# Substitutions in a minibinder against a Telluria group plasmid stabilization protein

Target, a plasmid stabilization protein from the Telluria group: MAKLVWIESGWADAEHIFDFLAQTNPTHAAATLKNIRDALDILKHAPQIGRPAAKNCRELLIGRHHGGYTAVYRYDATTDMVLILKIRSQRQLPSS

Starting design, a 91-residue minibinder: GLRRLRRAYEEVRRRPDRIDRRDVERLLRLAARARRQPGVPPTRKRLLDKFADAVRALLARPREALAILEDFLDVFADADPEDSREAARLA

Predicted starting complex, target first:
Amino acid sequence: MAKLVWIESGWADAEHIFDFLAQTNPTHAAATLKNIRDALDILKHAPQIGRPAAKNCRELLIGRHHGGYTAVYRYDATTDMVLILKIRSQRQLPSS
Amino acid sequence: GLRRLRRAYEEVRRRPDRIDRRDVERLLRLAARARRQPGVPPTRKRLLDKFADAVRALLARPREALAILEDFLDVFADADPEDSREAARLA
């Protein structure tokens, strides 16, 4: 199994998500971070499942519809590590 | 660090109606130790501070606090400092 590793930019996104949600509901904020982390577990077994993105990165859609998140990650085959680089909220997608 | 914190949390969780001040003090000491480990990034330190806030709420609101603590420990399961150093080199 690949090892899931958050780098500083991923941790910074996690903190931002927590702080935003915790303004109204700290229990929900913590649960949301756990749900994101649990959804990333698939990458330990299938690091190629995310769709390709720029610079050898991949994206994994987490959650439902417009209330979910997108994880940007890179898989390093030499170390067998999945590097969590960014977590973006899908909530504020522009209307077109 | 985080392994000792997880073990202490599990001990407290098994008896949620018997949580006392010594449990809170032990969890706070272990969180502070985890926070001081070499190589812990500033953001993770700030997340550990949020964890400690939930520990301080254990006596007043044990069920809510336990839920928050469990969720944070699961998030931190991938926070091994040696892996973080290697990952920073690769990123």
């Amino acid at each position: 199994m690949a090892k899931l590793v958050w780098i500083e930019s991923g941790w910074a996104d996690a903190e931002h998500i927590f702080d935003f949600l915790a303004q109204t509901n700290p229990t929900h904020a913590a649960a949301t971070l756990k749900n994101i982390r649990d959804a990333l577990d698939i990458l330990k077994h299938a690091p190629q499942i995310g769709r390709p993105a720029a610079k050898n990165c991949r994206e994994l859609l987490i959650g439902r519809h417009h209330g979910g998140y997108t994880a940007v990650y890179r898989y390093d085959a030499t170390t067998d590590m999945v590097l969590i680089l960014k977590i973006r909220s899908q909530r504020q997608l522009p209307s077109s | 660090g985080l392994r000792r914190l997880r073990r202490a949390y599990e001990e407290v969780r098994r008896r949620p109606d018997r949580i006392d001040r010594r449990d809170v003090e032990r969890l706070l000491r272990l969180a502070a130790r985890a926070r001081r480990q070499p190589g812990v990034p500033p953001t993770r330190k700030r997340l550990l501070d949020k964890f400690a806030d939930a520990v301080r709420a254990l006596l007043a609101r044990p069920r809510e606090a336990l839920a928050i603590l469990e969720d944070f420990l699961d998030v931190f399961a991938d926070a091994d400092p040696e892996d973080s150093r290697e990952a920073a080199r690769l990123a």

The site has a helical face and a neighboring patch of strands. On the helical face, target Trp11, Phe18, Ala30 and Leu33 form a nonpolar surface bordered by charged residues, including Glu8, Glu15, Asp19, Lys34 and Arg37. Binder helices 3 and 4 cover this face, while helix 5 lies over the strands around target Lys3, Val5 and Met81.

Every structure here is computed, and every statement about binding comes from rating those predicted interfaces, with nothing measured. Each variant is made from and compared with the current lead, initially the starting design.

## Phenylalanine 76 to serine

Changing phenylalanine 76 to serine is expected to give a much weaker binder. In the current lead, Phe76 on helix 4 rests against target Trp11. The variant cannot be placed reliably on the target, so its contacts are unknown, but a small, polar serine probably leaves a gap beside the indole ring. Phe76 stays.

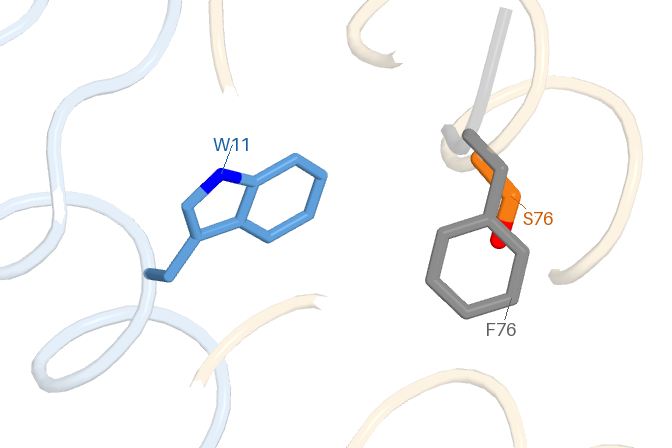
Phenylalanine 76 to serine near target Trp11, with the variant laid onto the earlier pose, the old side chain gray, the new one orange and the target residue blue. Only one of the repeated predictions is pictured each time, with dashes for its possible hydrogen bonds; a bond that most other predictions lack is treated as absent in the text.

## Valine 75 to alanine

With valine 75 changed to alanine, predicted binding falls sharply. Val75, on binder helix 4, touches target Trp11, Leu33 and Lys34, linking the two helices of the site. The alanine variant has no dependable bound model. The likely reason is that a single methyl group cannot fill the space that valine occupies, and the starting design remains the current lead.

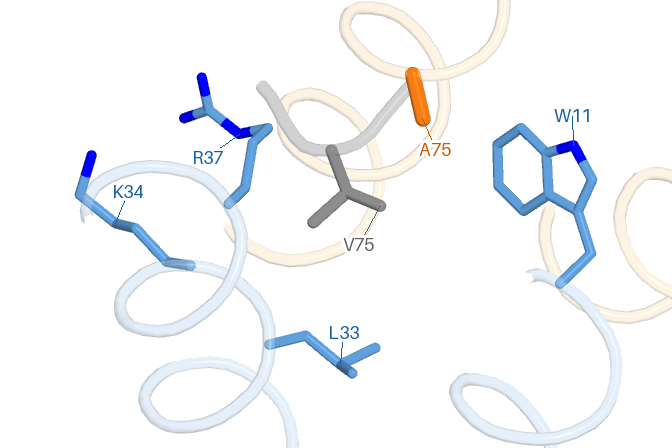
Valine 75 to alanine, with target Trp11, Leu33, Lys34 and Arg37.

## Arginine 44 to glutamine

The arginine 44 to glutamine variant is expected to be a stronger binder. Arg44 on binder helix 3 lies against target Trp11, whereas glutamine only grazes it. Elsewhere, binder Lys50 settles against target Glu15. These contacts do not clearly explain the gain, though removing a positive charge from a very basic helix may help. Gln44 is carried forward.

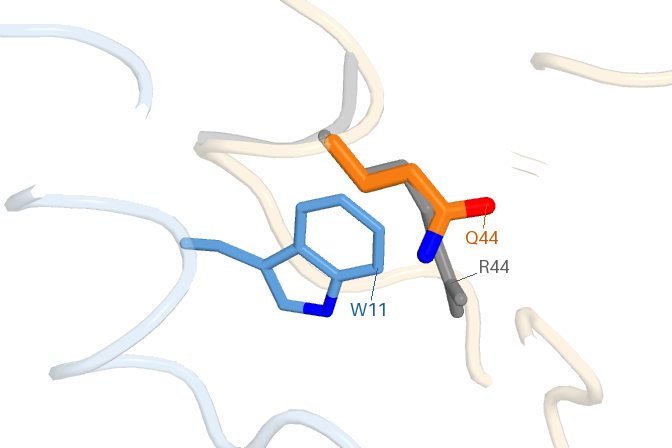
Arginine 44 to glutamine beside target Trp11.

## Isoleucine 68 to lysine and phenylalanine 72 to methionine

Together, isoleucine 68 to lysine and phenylalanine 72 to methionine are predicted to make a far weaker binder. Both sit on helix 4. Lys68 keeps the isoleucine's contacts with target Pro26, Thr27 and Ala30, but brings a charge to a largely nonpolar spot. Where Phe72 rests on target Phe18, Met72 only brushes Phe18 and Ala30. Binder Asp71 also loses its hydrogen bond to the backbone of target Ala31. This variant cannot separate the two substitutions, and neither is kept.

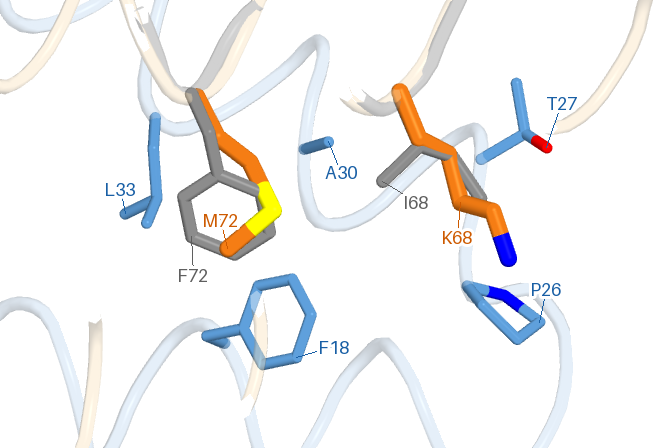
Isoleucine 68 to lysine and phenylalanine 72 to methionine, with target Phe18, Pro26, Thr27, Ala30 and Leu33.

## Phenylalanine 72 to leucine

Phenylalanine 72 to leucine leaves expected binding about the same. Leucine preserves the contact with target Phe18 and also reaches Ala30, while binder Thr43, Gln44 and Lys50 adjust their contacts on helix 3. The position seems to accept a bulky nonpolar side chain without requiring an aromatic ring. The current lead retains Phe72.

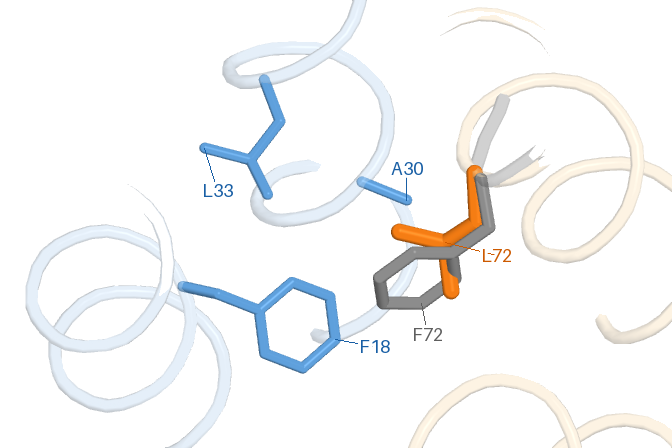
Phenylalanine 72 to leucine among target Phe18, Ala30 and Leu33.

## Proline 42 to arginine and alanine 67 to serine

A stronger binder is expected when proline 42 to arginine is combined with alanine 67 to serine. Pro42, at the start of binder helix 3, hardly meets target Glu8, whereas Arg42 hydrogen-bonds to it through the backbone. Proline lacks an amide hydrogen, so replacing it plausibly lets the helix end offer a donor to the carboxylate. Binder Pro41 and Thr43 also gain contact with target Glu8, and Gln44 with Trp11, although binder Ala79 and Ala91 lose their target contacts and Thr43 leaves target Glu15.

On helix 4, Ser67 is as marginal a neighbor of target Thr27 as the alanine. The contacts therefore point toward position 42, but neither substitution is tested alone. Both enter the current lead.

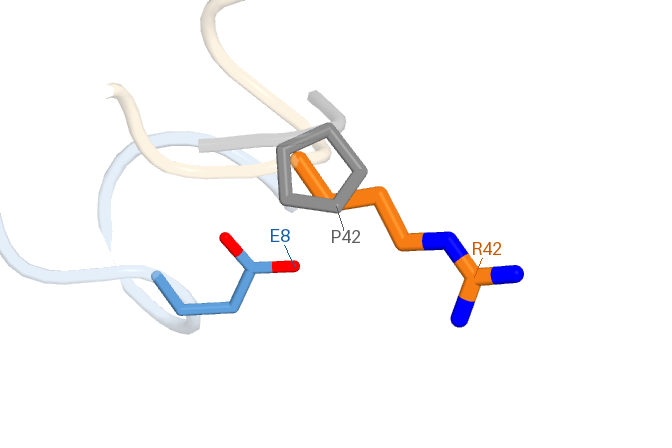
Proline 42 to arginine next to target Glu8.

## Isoleucine 68 to leucine

Isoleucine 68 to leucine is expected to yield a weaker binder. Leucine still meets target Pro26 and Thr27 but no longer reaches Ala30, and the hydrogen bond from binder Asp71 to the target Ala31 backbone disappears. Binder Pro41 and Lys50 also lose contacts, while Leu90 and Ala91 gain some. Since the two side chains are isomers, shape is the likely issue: isoleucine branches closer to the backbone and appears to fit this patch better. Ile68 stays.

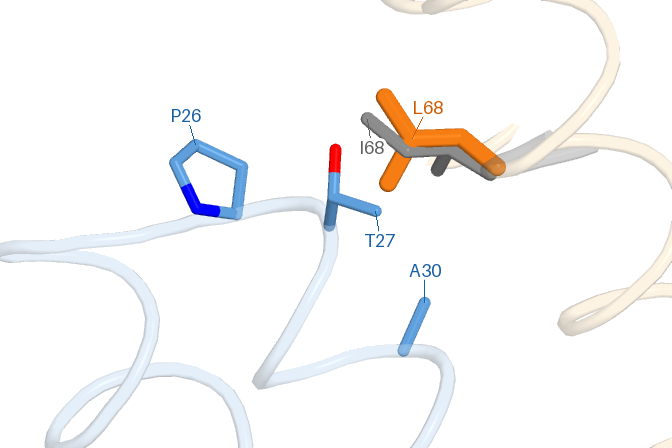
Isoleucine 68 to leucine, with target Pro26, Thr27 and Ala30.

## Threonine 43 to leucine

The prediction for threonine 43 to leucine is a much weaker binder. Thr43, near the start of binder helix 3, sits close against target Glu8, Trp11 and Ala12, with hydrogen bonds to Glu8 and the Ala12 backbone. Leucine instead contacts target Trp11, Ala14, Glu15, Phe18 and Leu33. Its neighbors change partners too: binder Arg42 trades its backbone bond to target Glu8 for a salt bridge with Glu15, and binder Arg46 pairs with target Asp19.

This pattern suggests that leucine is too large for the original space and displaces the helix along the target. The current lead is unchanged.

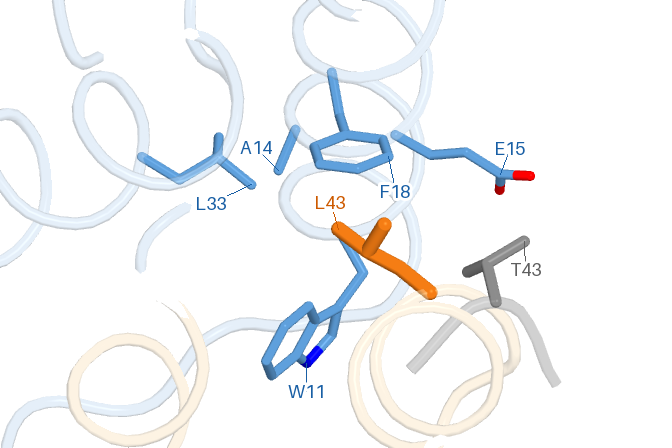
Threonine 43 to leucine, with the old binder laid onto the new pose beside target Trp11, Ala14, Glu15, Phe18 and Leu33.

## Lysine 50 to arginine

Lysine 50 to arginine makes no appreciable difference to predicted binding. Lys50 on binder helix 3 lies against target Glu15 and Phe18 and forms salt bridges with Glu15 and Asp19. Arginine keeps only the Phe18 contact. Those salt bridges may thus contribute little overall, as is common for ion pairs exposed to water. Lys50 is retained.

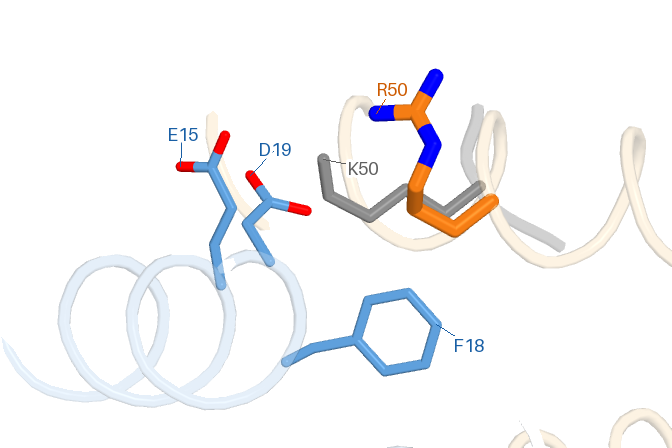
Lysine 50 to arginine near target Glu15, Phe18 and Asp19.

## Isoleucine 68 to leucine and phenylalanine 72 to methionine

Pairing isoleucine 68 to leucine with phenylalanine 72 to methionine is expected to weaken binding. Leu68 contacts target Pro26 and Ala30 but gives up Thr27, while Met72 keeps target Phe18 and adds Ala30. Binder Asp71 again loses its bond to the target Ala31 backbone.

The outcome resembles that of Leu68 alone, so methionine may cost little. It also hints that lysine is behind the larger loss in the earlier pair, though that variant comes from a different lead. Neither substitution is adopted.

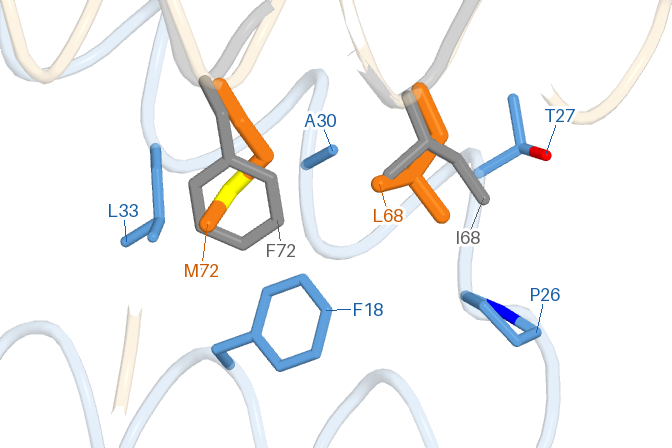
Isoleucine 68 to leucine and phenylalanine 72 to methionine, with target Phe18, Pro26, Thr27, Ala30 and Leu33.

## Aspartate 74 to glutamate

The aspartate 74 to glutamate variant is expected to bind about as well as the current lead. Either residue on binder helix 4 leans on target Lys34 and hydrogen-bonds through its own backbone to target Arg37. The longer glutamate approaches the like charge of target Asp38, while binder Arg42 gains a salt bridge with target Glu8. The preserved contacts probably explain the even result, and Asp74 stays.

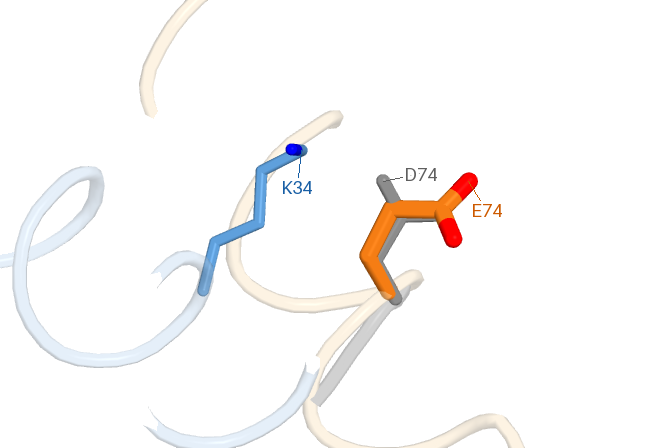
Aspartate 74 to glutamate beside target Lys34.

## Glutamine 44 to isoleucine and aspartate 78 to glutamine

A weaker binder is predicted for glutamine 44 to isoleucine together with aspartate 78 to glutamine. Ile44 touches target Trp11, as Gln44 does. Asp78, in the loop after binder helix 4, forms salt bridges with target Arg37 and Lys44 despite the nearby negative charge of target Asp41. Gln78 exchanges those bridges and a contact with target Leu4 for a hydrogen bond to Trp6 and contacts with Trp6, Trp11 and Arg37.

The lost charge pairing is a plausible cause, but binder Arg42 also loses its backbone bond to target Glu8, and the two substitutions are not separated. Both are set aside.

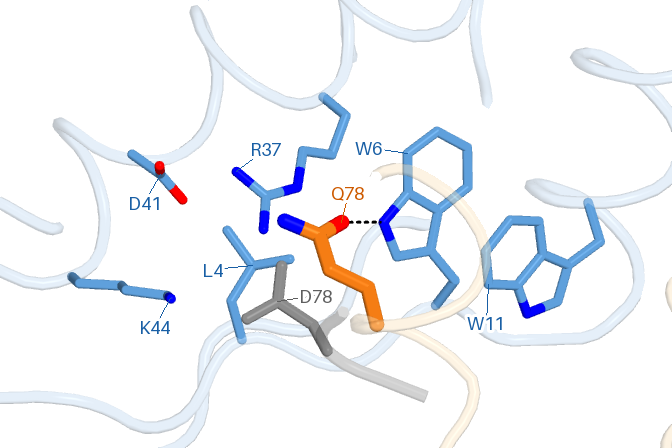
Aspartate 78 to glutamine, with target Leu4, Trp6, Trp11, Arg37, Asp41 and Lys44.

## Alanine 87 to methionine

Alanine 87 to methionine is expected to produce a far weaker binder. Ala87 on binder helix 5 sits against target Val5, and methionine extends to Met81 and Leu83 as well. However, binder Asp83 loses touch with target Met81, and the distant binder Pro41 and Thr43 lose interactions with target Glu8. The larger side chain may wedge helix 5 against the strands and disturb how the whole binder sits. The current lead keeps Ala87.

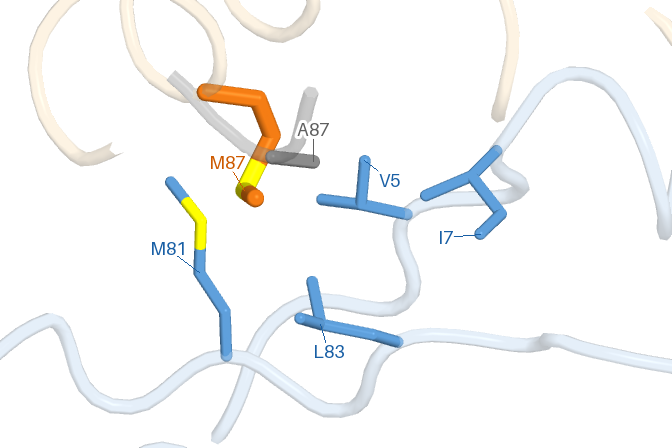
Alanine 87 to methionine among target Val5, Ile7, Met81 and Leu83.

## Leucine 47 to histidine

Changing leucine 47 to histidine greatly weakens predicted binding. Leu47 on binder helix 3 lies against target Trp11 and Glu15, and the histidine variant yields no trustworthy arrangement of the complex. A rigid, polar imidazole is presumably a poor replacement for an aliphatic side chain next to the tryptophan. Leu47 remains.

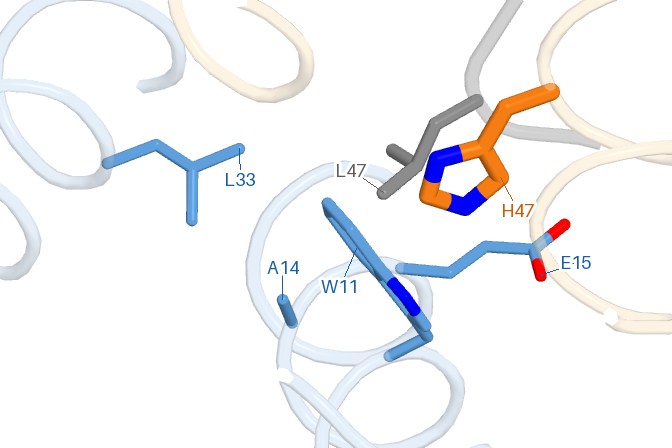
Leucine 47 to histidine, with target Trp11, Ala14, Glu15 and Leu33.

## Threonine 43 to glycine

The threonine 43 to glycine variant is expected to be a stronger binder. Of the threonine's contacts with target Glu8, Trp11 and Ala12, glycine retains only the backbone hydrogen bond to Glu8. Meanwhile, binder Leu47 reaches target Phe18 and the backbone of binder Leu90 bonds to target Arg74, although binder Lys50 loses its hold on target Glu15.

Taken with the leucine result, this suggests that room is scarce at position 43 and that removing the side chain lets helix 3 settle better. Gly43 joins the current lead.

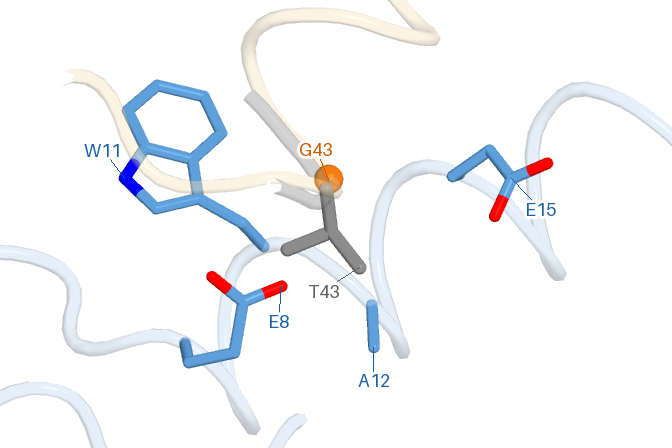
Threonine 43 to glycine near target Glu8, Trp11, Ala12 and Glu15.

## Arginine 42 to lysine and alanine 79 to tyrosine

With arginine 42 to lysine and alanine 79 to tyrosine, expected binding is essentially unchanged. Lys42 makes the same backbone hydrogen bond to target Glu8, consistent with the main chain mattering most here. Ala79, in a binder loop, only skims target Trp11, and tyrosine finds no lasting partner. Elsewhere, binder Ala91 gains contact with target Ile7, while binder Arg46 loses its salt bridge with target Glu15 and binder Leu90 leaves target Leu83. Neither substitution is carried forward.

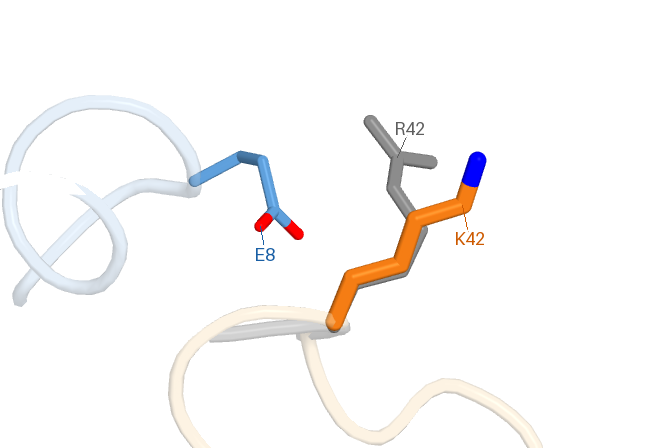
Arginine 42 to lysine beside target Glu8.

## The final design and what the target favors

The best design overall carries proline 42 to arginine, threonine 43 to glycine, arginine 44 to glutamine and alanine 67 to serine. It is expected to be a much stronger binder than the starting design, and its interface is predicted with confidence.

Final sequence: GLRRLRRAYEEVRRRPDRIDRRDVERLLRLAARARRQPGVPRGQKRLLDKFADAVRALLARPREALSILEDFLDVFADADPEDSREAARLA

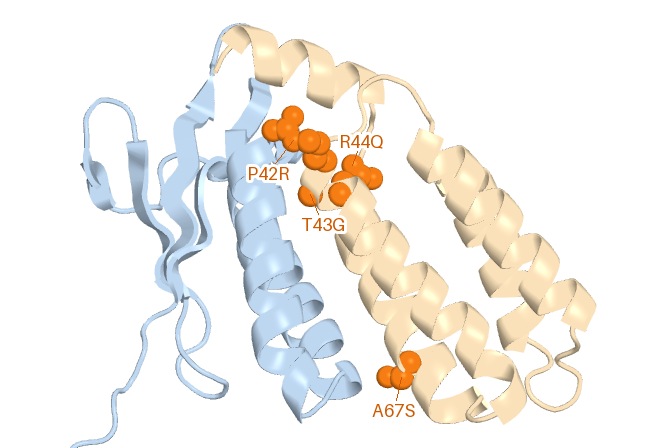
The whole final complex, with the target pale blue, the binder pale orange and the side chains that differ from the start as orange spheres.

The predictions favor a nonpolar center around target Trp11, supplied by binder Leu47, Val75 and Phe76. Beside it, they prefer isoleucine at binder position 68, against target Pro26, Thr27 and Ala30, and accept phenylalanine or leucine at 72, against target Phe18. At the start of binder helix 3, they favor a backbone free to bond with target Glu8, with arginine or lysine at 42 and glycine at 43, followed by glutamine in preference to arginine at 44.

Toward the edges, the predictions tolerate either lysine or arginine at binder position 50 and either acidic residue at 74. Binder Asp78, facing target Arg37 and Lys44, seems worth keeping, though the evidence comes from a paired substitution. They disfavor smaller or polar replacements in the nonpolar center, leucine and probably lysine at 68, and added bulk at 43 or 87, even when the larger side chain touches more of the target.